Interviewer: The target is the large polyvalent protein associated domain-containing protein from Oscillospiraceae.

Target sequence: MILTINEDAYRFKTLSEFKSSMSRGGDVEFKWKGTDYTLSSIWPNEKMKFSIGPCTRVEKDCTVYDTVDELLEYKVGGDRLRDIITQAEIIDRTL

Starting minibinder sequence: MSRVEAAVYKIEKAVLRLKWQLREFIKSGGESLEFRDLIIEGLVEIKGMVAAVLNDPEATEADRRRARELLEQALEVEREFLRYL

All structures and binding effects discussed here are computed rather than measured.

Take two binder mutations together, lysine 10 to glycine and leucine 16 to valine. Are they affinity-enhancing, affinity-reducing or affinity-neutral?

Designer: Strongly affinity-reducing, by prediction. On the binder's first helix, Lys10 forms a salt bridge with target Asp92, and Leu16 rests against target Trp43. The variant cannot be placed reliably on the target. Lost charge, shorter reach and a less stable helix could all contribute. The starting design remains the template, the best so far, on which each new design is built.

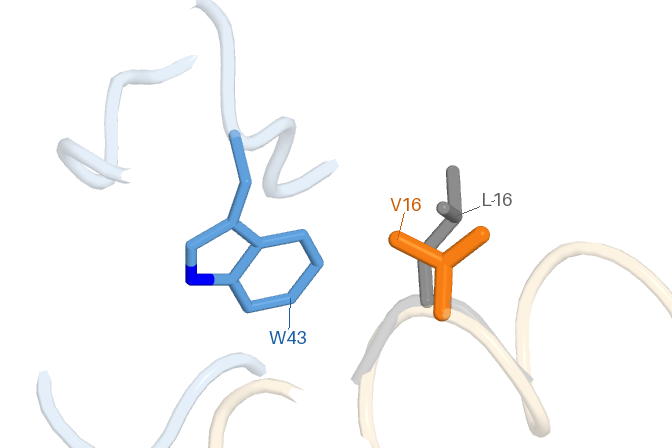
Leucine 16 to valine, with the old side chain in gray, the new one in orange and target Trp43 in blue. The close-ups each come from a single predicted structure, whose polar contacts are dashed; the text goes by what most predictions agree on, which may be fewer bonds.

Interviewer: What does tyrosine 9 to leucine do to target engagement?

Designer: Probably nothing, the prediction says. Neither residue holds a lasting target contact from this spot on the first helix. Binder Lys13 loses its salt bridge to target Asp27, without evident cost. The template keeps Tyr9.

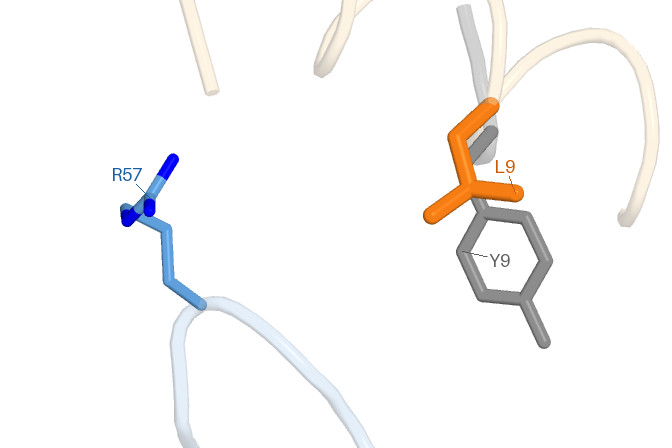
Tyrosine 9 to leucine, shown with target Arg57.

Interviewer: True or false: aspartate 63 to glutamate strengthens binding.

Designer: False; predicted binding is essentially unchanged. Position 63 lies on the third helix, where neither acid engages the target. Binder Lys13 stops packing against target Asp27, which seems to matter little. The mutation is not kept.

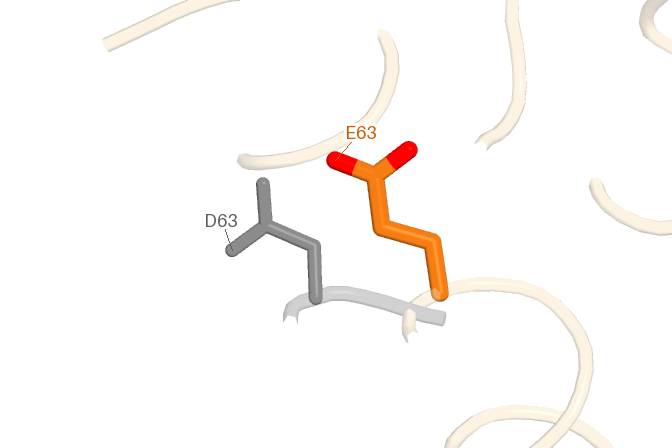
Aspartate 63 to glutamate, with no target residue near enough to draw.

Interviewer: Any binding penalty from lysine 13 to methionine with leucine 16 to glycine?

Designer: Yes, a large predicted penalty. Binder Lys13 lies against target Asp27, pairs with its charge and hydrogen-bonds to target Ser40. Methionine is uncharged, and glycine offers no side chain to target Trp43. Either loss might explain why no dependable binding arrangement emerges. The template stands.

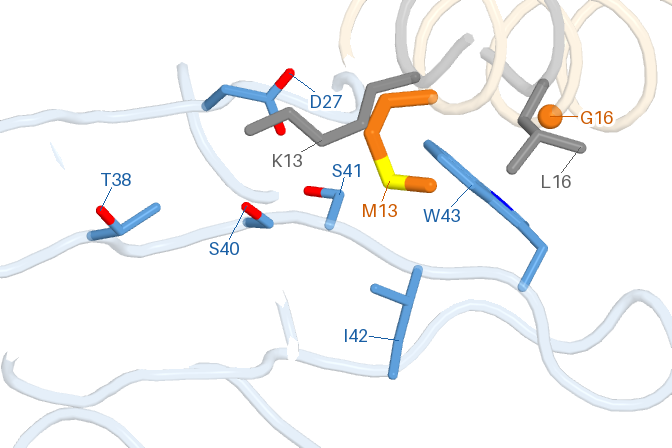
Lysine 13 to methionine and leucine 16 to glycine, with target Asp27, Ser40 and Trp43.

Interviewer: Tag glutamate 34 to aspartate as better, worse or a tie.

Designer: A predicted tie. This shortens a side chain on the second helix while preserving its charge, and neither version contacts the target consistently. Glu34 stays in the template.

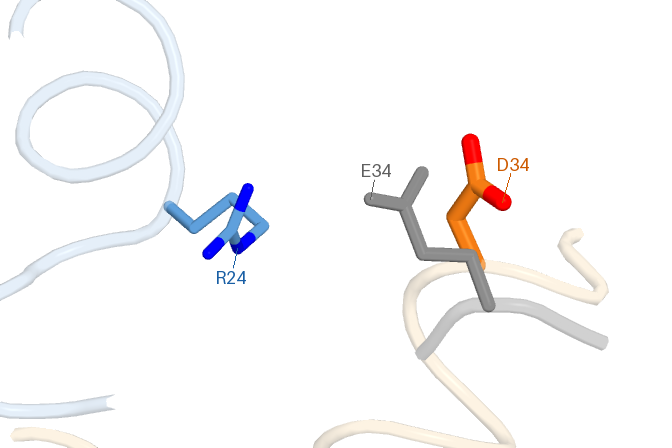
Glutamate 34 to aspartate, shown with target Arg24.

Interviewer: How would you categorise the effect of alanine 6 to arginine on affinity?

Designer: Affinity-enhancing, as computed. Alanine makes no stable target contact from this site early in the first helix, whereas arginine reaches target Glu29 and forms a salt bridge. That pairing likely explains the gain, even though binder Lys13 no longer packs against target Asp27. This design becomes the template.

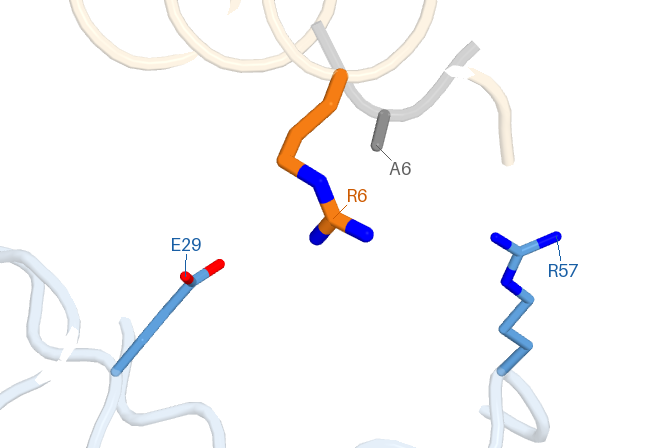
Alanine 6 to arginine, with target Glu29 and Arg57.

Interviewer: Predict the consequence of combining lysine 13 to arginine, glutamine 21 to histidine and leucine 38 to valine.

Designer: Much stronger engagement is expected. Binder Arg13 keeps the salt bridge to target Asp27 and adds a hydrogen bond to the backbone of target Ser41, as its broad guanidinium group can serve several partners. Where Gln21 only grazes target Arg24, His21 hydrogen-bonds to that residue's backbone. Binder Arg17 also gains packing against target Thr94, while Val38 on the second helix gives up most of leucine's contact with target Arg24.

The new hydrogen bonds plausibly drive the improvement, but no single mutation can take the credit. All three enter the template.

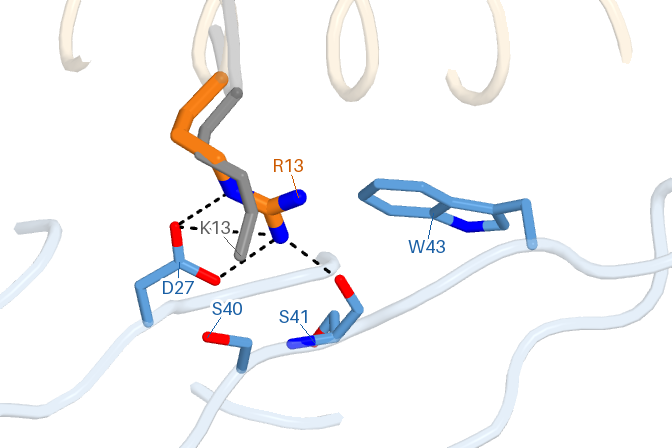
Lysine 13 to arginine, with target Asp27, Ser40, Ser41 and Trp43.

Interviewer: True or false: arginine 13 to isoleucine strengthens binding.

Designer: False; modelled binding gets far weaker. Isoleucine only brushes target Asp27, losing both that salt bridge and the bond to the target's Ser41 backbone. Binder Arg17 also leaves target Thr94, and a new salt bridge between binder Lys10 and target Glu29 does not compensate. This site appears to want a long, positive hydrogen-bond donor, so Arg13 stays.

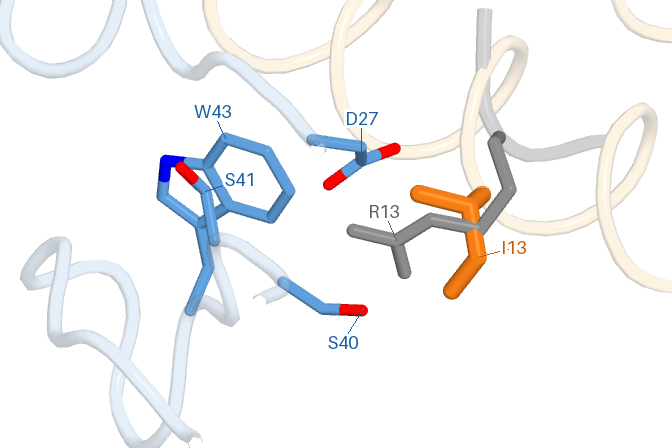
Arginine 13 to isoleucine, with target Asp27, Ser40, Ser41 and Trp43.

Interviewer: Is there a penalty for arginine 6 to tyrosine together with arginine 13 to lysine?

Designer: Yes, a heavy one is predicted. In the template, binder Arg6 forms salt bridges with target Glu29 and Asp92, which Tyr6 replaces with a hydrogen bond to Glu29. Binder Lys13 still pairs with target Asp27, but bonds to target Ser40 instead of the Ser41 backbone. This design alone cannot show which exchange is costly, and it is set aside.

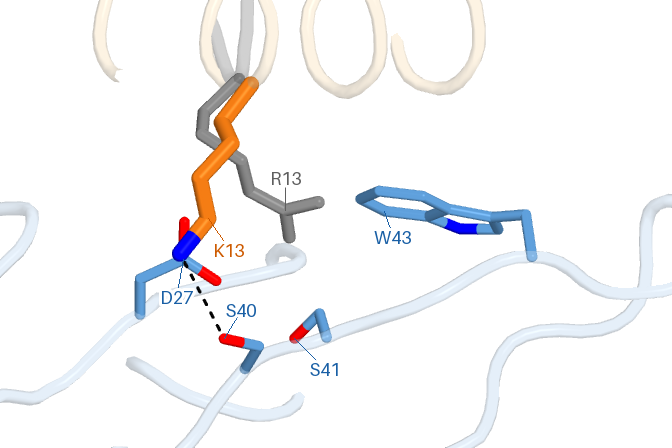
Arginine 13 to lysine, with target Asp27, Ser40, Ser41 and Trp43.

Interviewer: Better, worse or a tie: glutamate 34 to leucine with valine 38 to alanine?

Designer: A tie in the predictions. Binder Leu34 settles against target Arg24, which glutamate only skims, while Ala38 loses valine's faint contact with the same residue. The changes may cancel, or both may be minor. The template is unchanged.

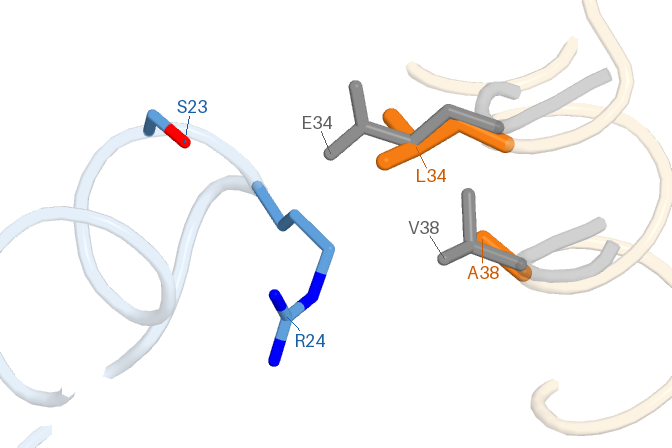
Glutamate 34 to leucine and valine 38 to alanine, with target Ser23 and Arg24.

Interviewer: Which affinity category fits leucine 16 to tryptophan plus tryptophan 20 to asparagine?

Designer: Affinity-reducing, by a wide computed margin. Binder Trp20, on the first helix, spreads its rings across target Arg24, Trp43 and Met48, and the small, polar asparagine retains only Trp43. Binder Trp16 adds target Ile42 to its Trp43 contact, and binder Val38 closes in on target Arg24, but these gains apparently cannot replace the large ring at 20. Neither mutation is kept.

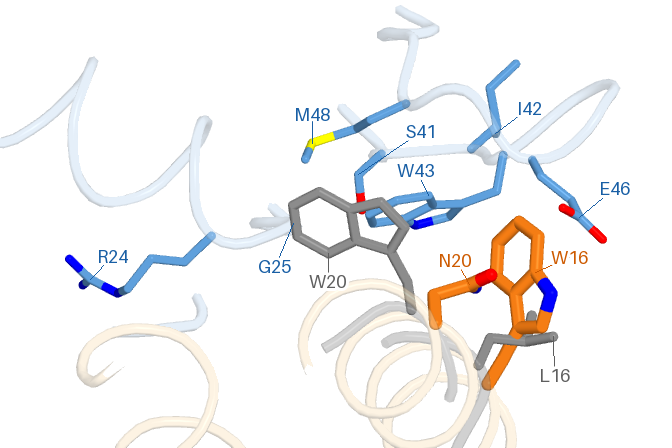
Tryptophan 20 to asparagine and leucine 16 to tryptophan, with target Arg24, Ile42, Trp43 and Met48.

Interviewer: What happens to engagement with histidine 21 to glutamate and arginine 23 to histidine?

Designer: It is predicted to be much weaker. Binder Glu21 loses the hydrogen bond to the target's Arg24 backbone. Binder His23 still lies against target Glu46, but without arginine's salt bridge. Packing also disappears between binder Arg17 and target Thr94, and between binder Trp20 and target Arg24. Both mutations may contribute, and the template takes neither.

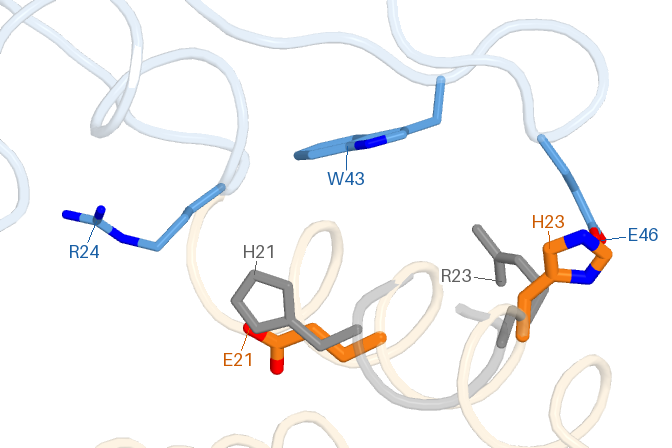
Arginine 23 to histidine and histidine 21 to glutamate, with target Arg24, Trp43 and Glu46.

Interviewer: True or false: binding improves with arginine 13 to threonine, arginine 17 to valine and tryptophan 20 to valine.

Designer: False; predicted binding falls steeply, and the binder's placement becomes uncertain. In the template, both arginines pair with target Asp27, Arg17 also lies along target Gly25, Trp43 and Thr94, and Trp20 covers the patch around target Met48. Short, branched replacements probably lack the necessary charge and reach, and they suit a helix less well. The template stands.

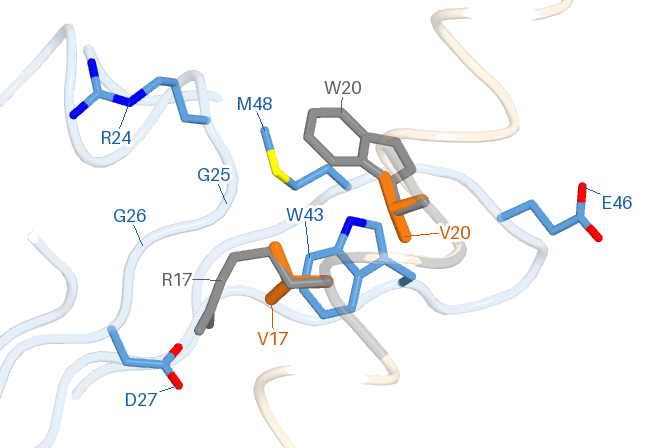
Arginine 17 to valine and tryptophan 20 to valine, laid onto the earlier design's pose, with target Arg24, Gly25, Asp27, Trp43 and Met48.

Interviewer: Any penalty from arginine 6 to tyrosine with valine 38 to leucine?

Designer: None; it's a predicted bonus. Binder Tyr6 hydrogen-bonds to target Glu29 and Asp92 in place of arginine's salt bridges, and the longer Leu38 restores packing against target Arg24. Their contributions cannot be separated, and both join the template. Since tyrosine is accommodated here, its earlier poor showing may owe more to the accompanying arginine 13 to lysine.

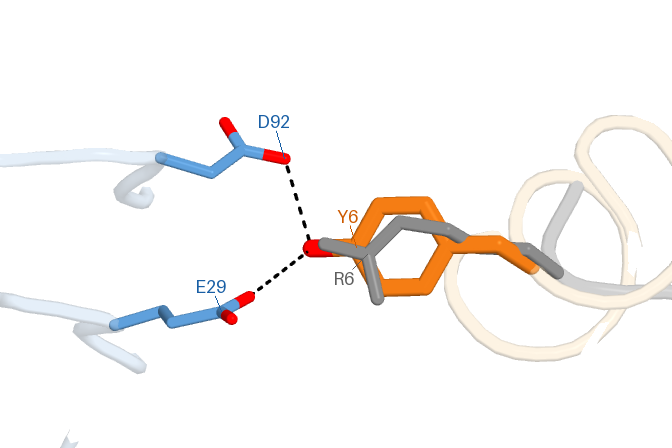
Arginine 6 to tyrosine, with target Glu29 and Asp92.

Interviewer: How would you tag histidine 21 to glutamate alone: better, worse or tie?

Designer: Far worse by prediction, with no trustworthy model of the complex. Histidine can donate a hydrogen bond to the target's Arg24 backbone, which charged glutamate cannot. An acid near an arginine may look attractive, but the backbone seems to be the partner that matters here. The template keeps His21.

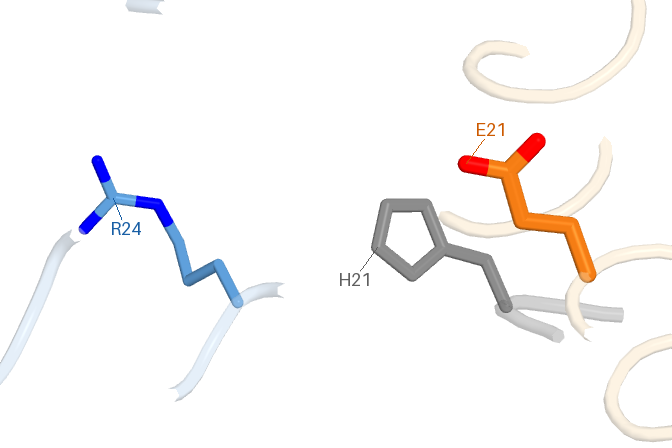
Histidine 21 to glutamate, shown with target Arg24.

Interviewer: Categorise arginine 17 to leucine: does it enhance affinity, reduce it or leave it alone?

Designer: It sharply reduces predicted affinity. Leucine packs against target Gly25 and Trp43, but forfeits arginine's salt bridge to target Asp27, its hydrogen bond to the Gly25 backbone and its contact with target Thr94. Binder Tyr6 gains contact with target Arg57 but releases target Asp92, and binder Arg23 leaves target Glu46. Hydrophobic packing alone appears insufficient, so Arg17 stays.

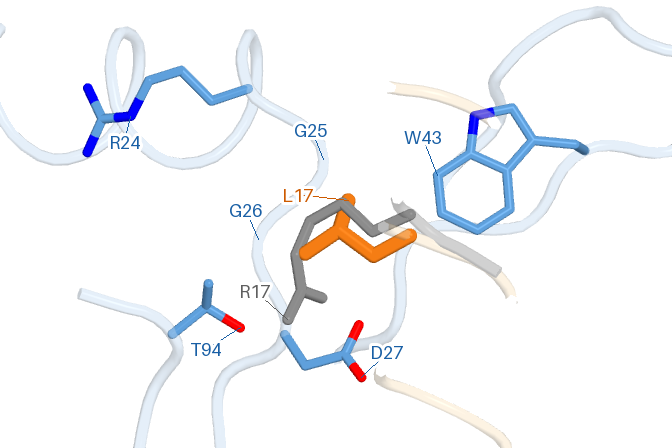
Arginine 17 to leucine, with target Gly25, Asp27, Trp43 and Thr94.

Interviewer: Predict engagement after tyrosine 6 to phenylalanine, lysine 10 to phenylalanine and arginine 23 to alanine.

Designer: Probably much weaker, according to the computation. Lacking a hydroxyl, binder Phe6 loses its hydrogen bonds and merely leans on target Glu29. Binder Phe10 trades the salt bridge with target Asp92 for packing there and against target Thr94, while Ala23 no longer reaches target Glu46. The binder shifts, bringing its Tyr9 against target Arg57. Nonpolar groups likely make poor partners for these acids, and the template stays as it is.

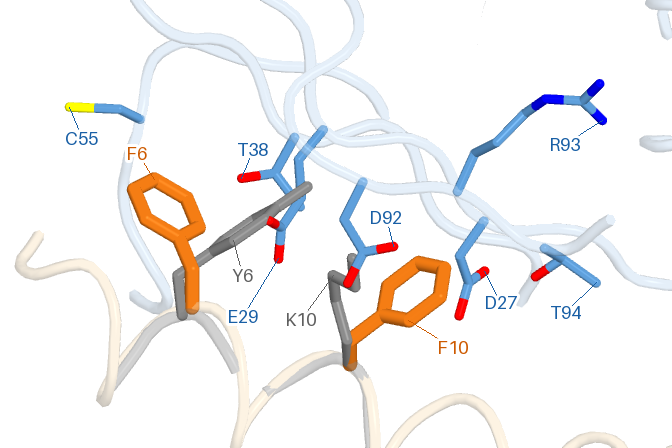
Tyrosine 6 to phenylalanine and lysine 10 to phenylalanine, with the old binder laid onto the new pose beside target Glu29, Asp92 and Thr94.

Interviewer: True or false: glutamate 34 to lysine strengthens binding.

Designer: False; computed binding is about the same. A glancing contact with target Arg24 gives way to an equally light one with target Ser23. That even a charge reversal does so little suggests a peripheral position. The mutation is not carried forward.

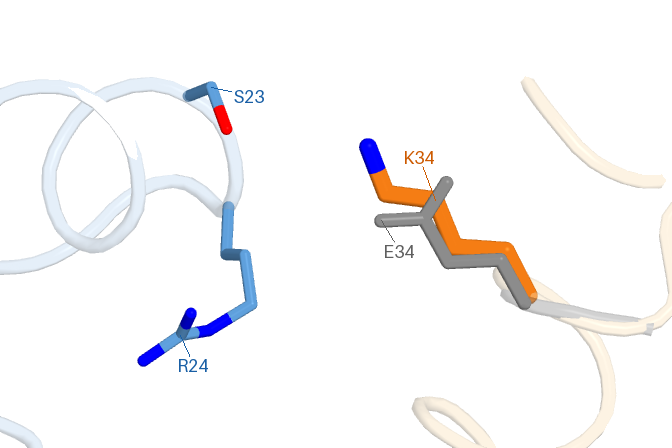
Glutamate 34 to lysine, with target Ser23 and Arg24.

Interviewer: Any penalty from lysine 10 to glutamate, arginine 13 to lysine and arginine 23 to glutamine?

Designer: Yes, a severe predicted penalty, and no convincing bound arrangement. Binder Glu10 would put a negative charge where lysine pairs with target Asp92. Lys13 may lose the bond to the target's Ser41 backbone, and Gln23 removes a positive charge beside target Glu46. Any of these could contribute, and none is adopted.

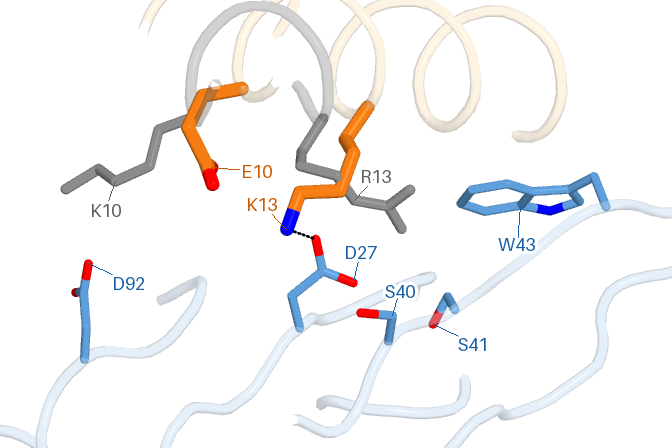
Arginine 13 to lysine and lysine 10 to glutamate, with target Asp27, Ser40, Ser41 and Asp92.

Interviewer: Which design comes out best overall?

Designer: The current template, which is predicted to be far better than the start. Its net mutations are alanine 6 to tyrosine, lysine 13 to arginine and glutamine 21 to histidine, with position 38 back at leucine. Its interface is modelled with confidence.

Final sequence: MSRVEYAVYKIERAVLRLKWHLREFIKSGGESLEFRDLIIEGLVEIKGMVAAVLNDPEATEADRRRARELLEQALEVEREFLRYL

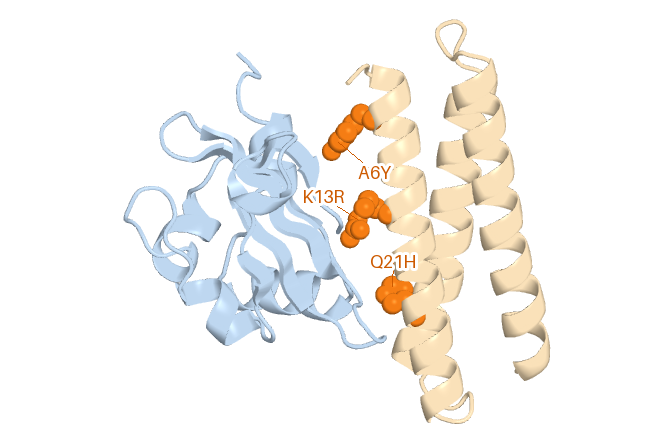
The whole final complex, with the target in pale blue, the binder in pale orange and the side chains that differ from the start as orange spheres.

Interviewer: So what does this target want from a binder?

Designer: The predictions favor a first helix that offers positive charges and hydrogen-bond donors to the target's acids and exposed backbone. The clearest cases, each supported by a single mutation, are binder Arg13, Arg17 and His21. The arginines share target Asp27 and bond to the target backbone at Ser41 and Gly25 respectively, while the histidine bonds to it at Arg24. Binder position 6 does well with tyrosine or arginine reaching target Glu29 and Asp92.

Combined mutations give less direct support for binder Lys10 at target Asp92 and binder Arg23 at target Glu46. They also point to hydrophobic packing from binder Leu16 on target Trp43, binder Trp20 across target Arg24, Trp43 and Met48, and possibly binder Leu38 on target Arg24.

The changes tried at binder positions 9, 34 and 63 make little difference. The predictions favor avoiding aliphatic replacements at 13 or 17, an acid at 21, and combinations that shrink 16 or 20 or strip the positive charge from 10 and 23.